# A minibinder for an Rrf2 family repressor

Our target was a nitric oxide-sensitive transcriptional repressor of the Rrf2 family, from Alphaproteobacteria.

Target sequence: MRLTKFTDYSLRVLMYAAMHEDRLVTIEETAEINAISRAHVKKVVMSLTRQGYLRGQRGRSGGFTLAMHPSQINLGKLIRQTEPDFRLVECLGPDNACALTPVCRLPRMMKRALAAFVAVFDAHTLADAITGKVTL

Starting binder: GEDEEFLEKLKKDVAILKDSAKDDDEEAKEELKEYKEKGSKDKRKLRVIKMKFRLVREIRELLKELEKSKDVKEKRRLMRRITFLSMRLINL

Predicted complex (target, then binder):
Amino acid sequence: MRLTKFTDYSLRVLMYAAMHEDRLVTIEETAEINAISRAHVKKVVMSLTRQGYLRGQRGRSGGFTLAMHPSQINLGKLIRQTEPDFRLVECLGPDNACALTPVCRLPRMMKRALAAFVAVFDAHTLADAITGKVTL
Amino acid sequence: GEDEEFLEKLKKDVAILKDSAKDDDEEAKEELKEYKEKGSKDKRKLRVIKMKFRLVREIRELLKELEKSKDVKEKRRLMRRITFLSMRLINL
């Protein structure tokens, strides 16, 4: 199991904005710093803005900032919003699991693993992810 | 109301999506150029590049359809479809 690129990029964009709360950050600098295509960053910023995590200025080269404090951004909630493929567990749905008696325990194990994975993030906020700011 | 707020926000989003699609097209062309210059035989990588072109084309067509539509419900439907394809493009 691995997070999608969309979720990874969403986390990177949010962390970058959180590290620079004192100013608007641009699409261009965000893309460069994170080694993500500008096209992808534009789409991620648009999506995060629609979800209420970012707010931006007008224009294609406009800046953006966090719409809420990093401590108010729950990582588990964010991941559920950005991971449409969490339905991987549903590919082993009740109909299939019931038809394969020797494999019934596998779907339950996978559900527990997914719940444990998400539960780690439910306990954390974006602020937790950036707490180790560089202090030399 | 709600429709007016949606339409105002939609203008910004459409501009962003059109600009992003132009960048996606340029990036896919560069990827294809590098693939050919390296003499790559990686069929999976080529299939991904071709899928990027197909997705960008579909997004651009849906954006044209969205701009022509006067029906707010249709604009909402088209925007949801464009958003889905945009996520798929990123996740390639």

Every structure and outcome here is a model's prediction, not an experimental result.

## Around the target's Lys42 and Arg50

We began with D23N, E27H and L89T, and predicted binding was far weaker than for the starting design. Binder Asp23 had formed salt bridges with target Arg38 and Lys42, Glu27 had hydrogen-bonded to target Ser37, and Leu89 had been peripheral. The variant could not be placed reliably, perhaps because it shed negative charge beside a basic surface.

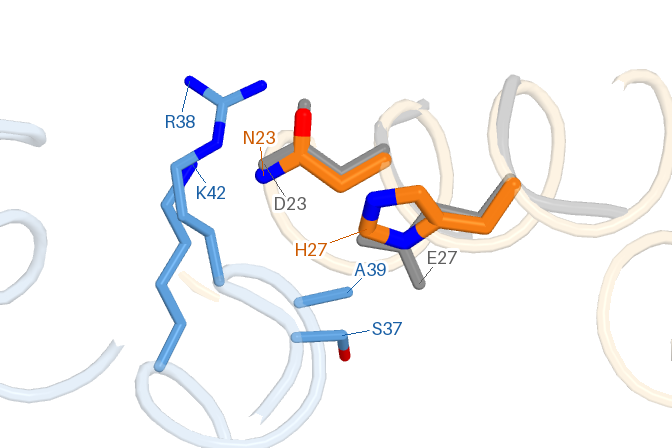
D23N and E27H near target Ser37, Arg38, Ala39 and Lys42, with old side chains gray, new ones orange and target residues blue. Only one of the repeated predictions is pictured each time, with dashes for its possible hydrogen bonds; only those that persist from model to model count as bonds in the text.

Round two evaluated K9Q, D23E and T83E, and the computed call was favorable. Binder Glu23 kept the salt bridges and added a hydrogen bond to the backbone of target Ala39. Glu83 paired with target Arg50, where threonine had made no steady contact, while position 9 stayed unengaged. Charge pairing plausibly helped, although binder Asp19 lost its bridge to target Lys42. This became the incumbent, the design to beat.

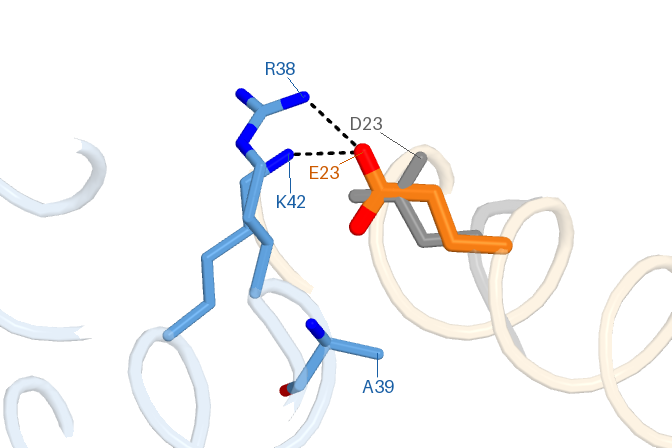
D23E beside target Arg38, Ala39 and Lys42.

## The binder's tip and first helix

Next came E27K, E83S and N91M, expected to finish far behind the incumbent. The model found no convincing complex. Serine could not reproduce binder Glu83's salt bridge, and methionine replaced Asn91, which had hydrogen-bonded to the backbone of target Lys5 and Phe6.

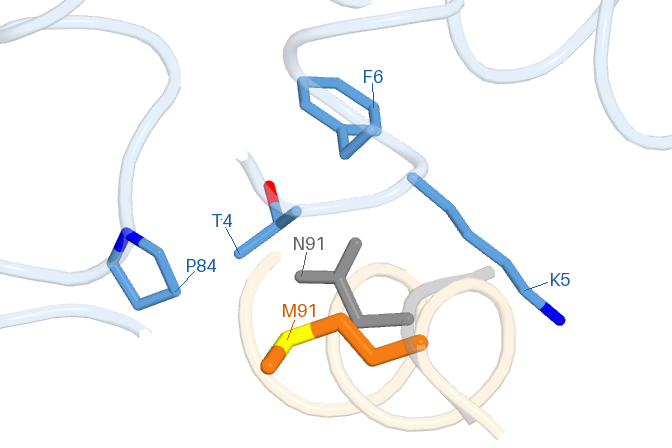
N91M beside target Thr4, Lys5, Phe6 and Pro84.

After E8Q, D19E and N91L, modelled binding was far weaker. Binder Glu19 gained salt bridges to target Lys42 and Arg60, and position 8 remained out of contact. Leu91 rested against target Thr4 and Pro84 without asparagine's hydrogen bonds. Notice that extra salt bridges did not guarantee improvement.

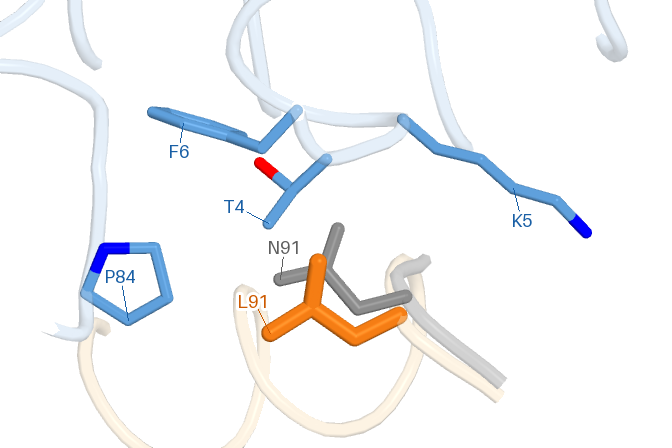
N91L beside target Thr4, Lys5, Phe6 and Pro84.

For I16F, E23M and N91V, the predicted call was strongly unfavorable. Binder Ile16 had leaned on target Lys42, and the other mutations removed the polar groups of Glu23 and Asn91. With no trustworthy pose, we could not separate their effects.

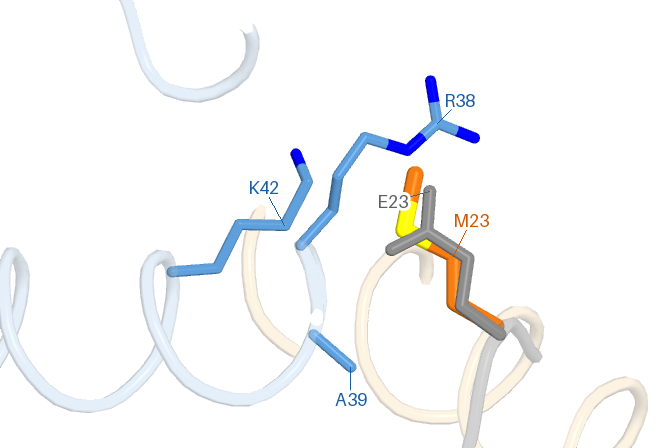
E23M beside target Arg38, Ala39 and Lys42.

## From the target's Ala39 to Arg58

Round six brought K12F, D13M and M87K, expected to come out ahead. Binder Lys12 had sat near the like-charged target Arg58; phenylalanine instead packed against Val45, Gly56, Gln57 and Arg58. Binder Met13 gave up a salt bridge to target Arg50 but lay along Met46, Thr49 and Arg50. Lys87 kept contact with target Phe6 and hydrogen-bonded to the Gln81 backbone.

Elsewhere, binder Glu5 and Gln9 engaged target Arg55, while Glu23 lost its bridge to target Arg38. Less repulsion and broader packing probably contributed, and all three mutations went forward in the new incumbent.

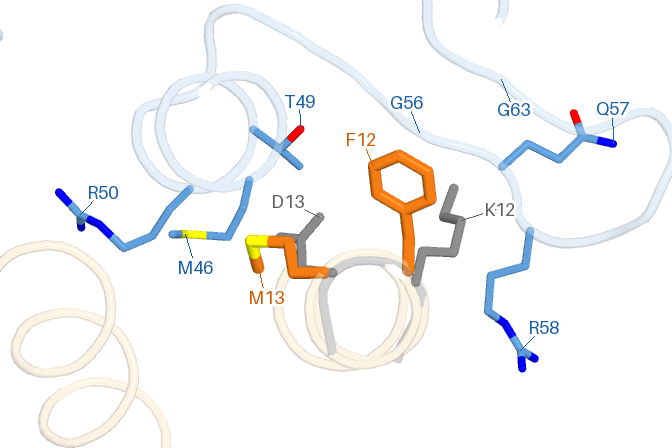
K12F and D13M against target Met46, Thr49, Arg50 and Gly56 through Arg58.

With S20Q, S86V and N91M, predicted binding was far weaker. Binder Ser20 had hydrogen-bonded to target Lys43 and the Ala39 backbone, whereas glutamine only rested against them. Val86 added contact with target Met46, but Met91 lost asparagine's hydrogen bonds and Ile16 lost some packing. The larger residue at position 20 may have disturbed a close fit.

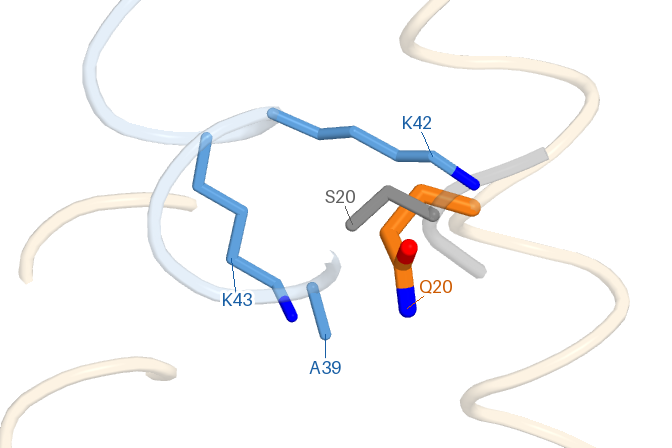
S20Q beside target Ala39, Lys42 and Lys43.

We then evaluated F12Y, M13R and D24Y, and the computed verdict was heavily unfavorable. No dependable pose emerged. Arginine put positive charge where binder Met13 had touched target Arg50, and Tyr24 could not replace aspartate's salt bridge to target Lys43. Either could have hurt.

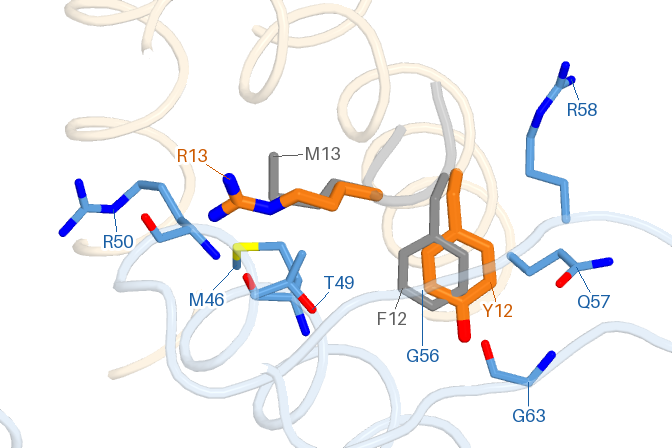
F12Y and M13R near target Met46, Thr49, Arg50 and Gly56 through Arg58.

Q9E, D24N and E83I were predicted to trail far behind, with the binder's placement unresolved. In the incumbent, Gln9 hydrogen-bonded to the target's Gly56 backbone, and Glu83 to target Ser47 and Gln51. Neutralizing binder positions 24 and 83 also removed the partners of target Lys43 and Arg50, a plausible cost.

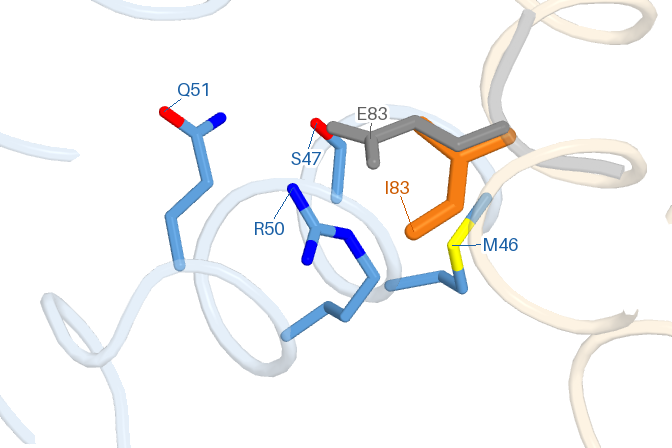
E83I near target Met46, Ser47, Arg50 and Gln51.

Binding after F12Y, S20G and E23K was computed to be far weaker, and the complex was uncertain. Glycine removed binder Ser20's hydroxyl and tends to loosen helices, while Lys23 turned an attraction to target Lys42 into a likely repulsion.

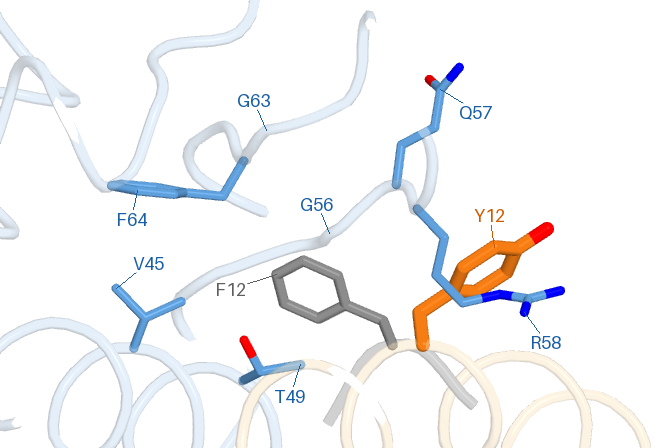
F12Y near target Val45 and Gly56 through Arg58.

Round eleven evaluated F12Y, S20Q and E83D, and the predicted call was unfavorable. Binder Tyr12 retained phenylalanine's contacts, but Gln20 again lacked serine's hydrogen bonds. The shorter Asp83 still held target Ser47 and Arg50 but no longer reached Met46 or Gln51. These losses seemed likelier causes than the tyrosine.

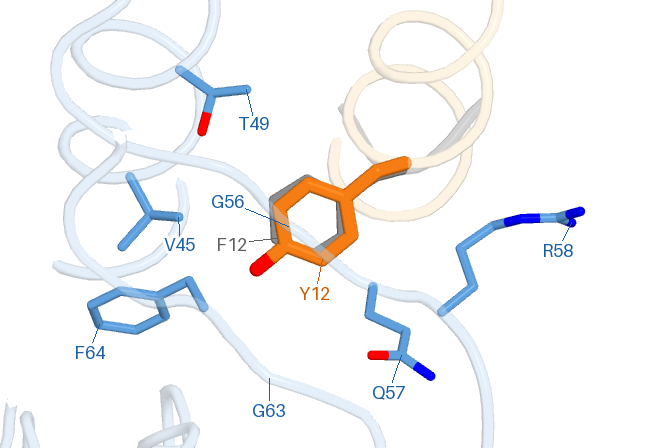
F12Y against target Val45 and Gly56 through Arg58.

## The two ends of the interface

L17I, K87M and N91R were expected to finish about level with the incumbent, which stayed. Binder Ile17 kept target Met46 and added Lys43. Met87 traded its hydrogen bond for packing on target Thr82 and Pro84, and Arg91 merely grazed target Asp85. So Asn91's hydrogen bonds were dispensable here, possibly offset by the new packing.

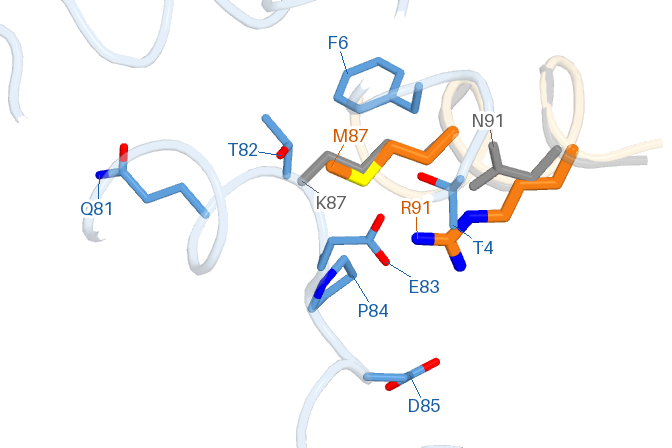
K87M and N91R near target Thr4, Phe6 and Gln81 through Asp85.

After E5I, K11Q and F12L, modelled binding was weaker. Binder Ile5 lost glutamate's bridge to target Arg55, Leu12 fell short of target Val45, and Gln9 lost its grip on target Arg55 and Gly56. Gln11 removed a like charge near target Arg58, apparently too little compensation.

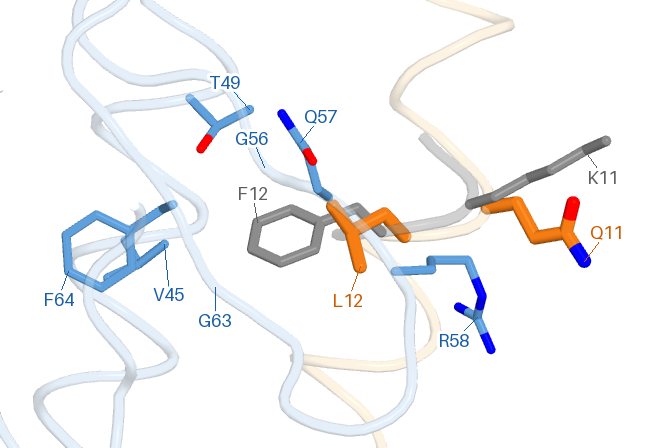
F12L and K11Q near target Val45 and Gly56 through Arg58.

## The target's basic face

For E5D, D24V and E83N, the computed call was strongly unfavorable. The pose shifted, and none of the new residues made steady contact. Their predecessors had paired with target Arg55, Lys43 and Arg50, respectively, suggesting that those salt bridges helped position the binder.

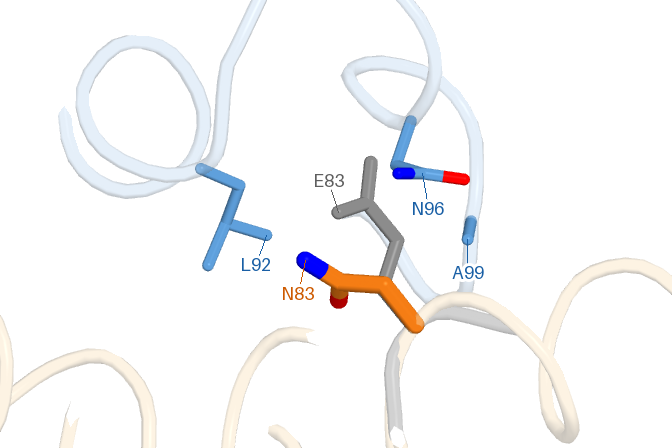
E83N with target Leu92, Asn96 and Ala99.

L17I, D24H and L89K were expected to land far behind, and no credible complex formed in the model. Binder Ile17 had been tolerated earlier, so suspicion fell around target Lys43, which lost Asp24 as a partner and faced a lysine in place of Leu89.

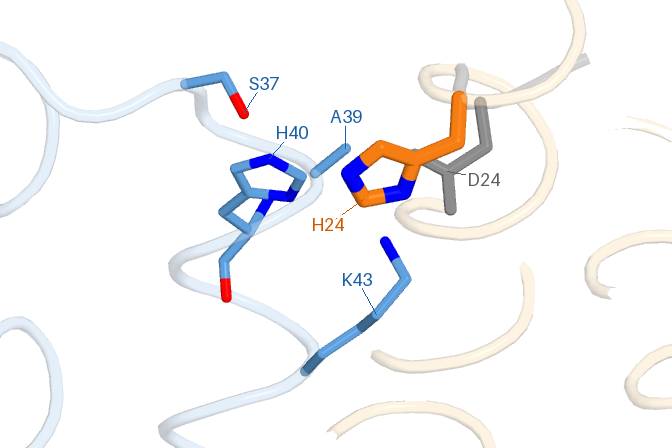
D24H near target Ser37, Ala39, His40 and Lys43.

With Q9L, K11Q and E83Y, predicted binding was far weaker and the docking doubtful. Leucine could not supply binder Gln9's side-chain hydrogen bonding, and bulky, neutral tyrosine could not replace Glu83's bridge to target Arg50.

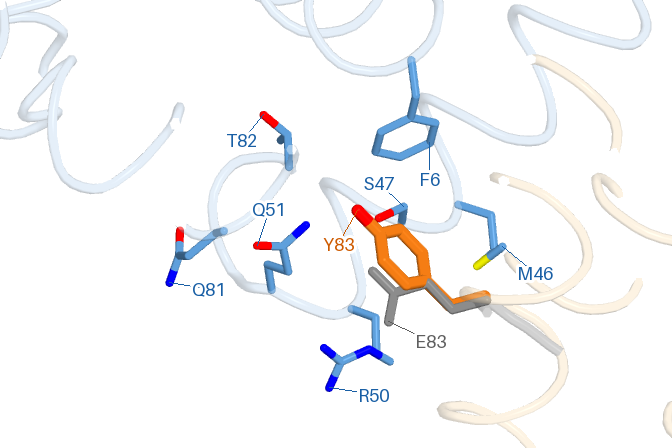
E83Y near target Met46, Ser47, Arg50 and Gln51.

We evaluated Q9S, E23F and N91S, and the modelled verdict was heavily unfavorable. Without a reliable pose, we could only infer that binder Phe23 missed the charge pairing with target Lys42, and that the shorter serines reached less of the target.

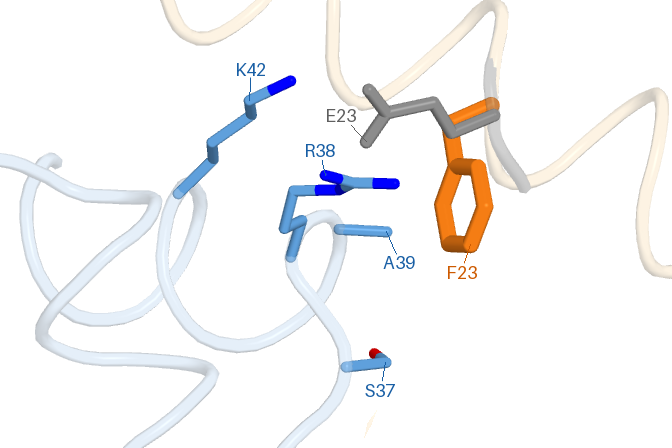
E23F near target Ser37, Arg38, Ala39 and Lys42.

K11W, I16W and S86I were predicted to come out behind. Binder Trp11 and Ile86 kept their predecessors' contacts with target Arg58 and Lys43, respectively. Trp16 still touched target Ile27 and Lys42 but exchanged Val45 and Met46 for Gly62, suggesting that the large ring fitted less well than isoleucine.

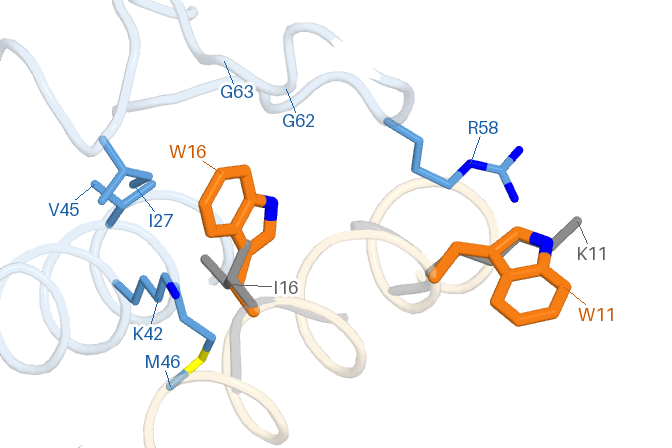
I16W and K11W near target Ile27, Lys42, Val45, Met46, Arg58 and Gly62.

## What this target wants

The best design came from round six and was predicted to bind far better than the start. It carried K9Q, K12F, D13M, D23E, T83E and M87K.

Final binder: GEDEEFLEQLKFMVAILKDSAKEDDEEAKEELKEYKEKGSKDKRKLRVIKMKFRLVREIRELLKELEKSKDVKEKRRLMRRIEFLSKRLINL

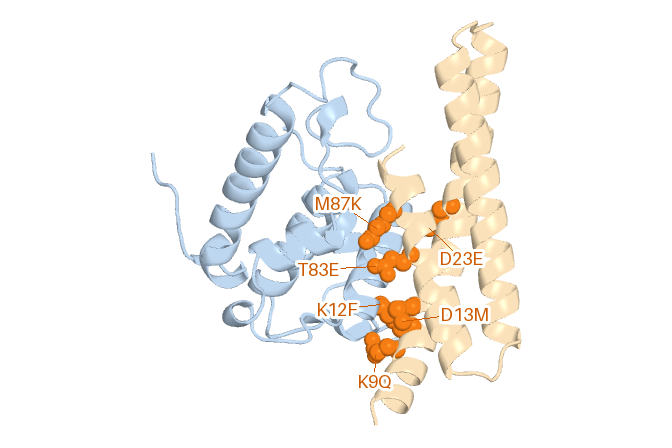
The final complex, with the target pale blue, the binder pale orange and side chains that differ from the start as orange spheres.

Mutations always came in groups, so single-position lessons remain inferences. The predictions favored acids facing the target's basic residues: binder Glu5 at Arg55, Glu23 at Lys42, Asp24 at Lys43 and Glu83 at Arg50. They also favored a hydrophobic stretch of binder Phe12, Met13, Ile16 and Leu17 over the target's Val45, Met46 and neighboring strand, with binder Ile90 against target Phe6 and Tyr9.

Binder Gln9 and the small Ser20 supplied hydrogen bonds to the target backbone. Lys87 and Asn91 did too, though they were replaceable in one combination. The predictions argued against neutralizing or shortening those acids, adding positive charge near target Lys42, Lys43 or Arg50, shrinking the binder's ring at position 12, and enlarging its positions 16 or 20.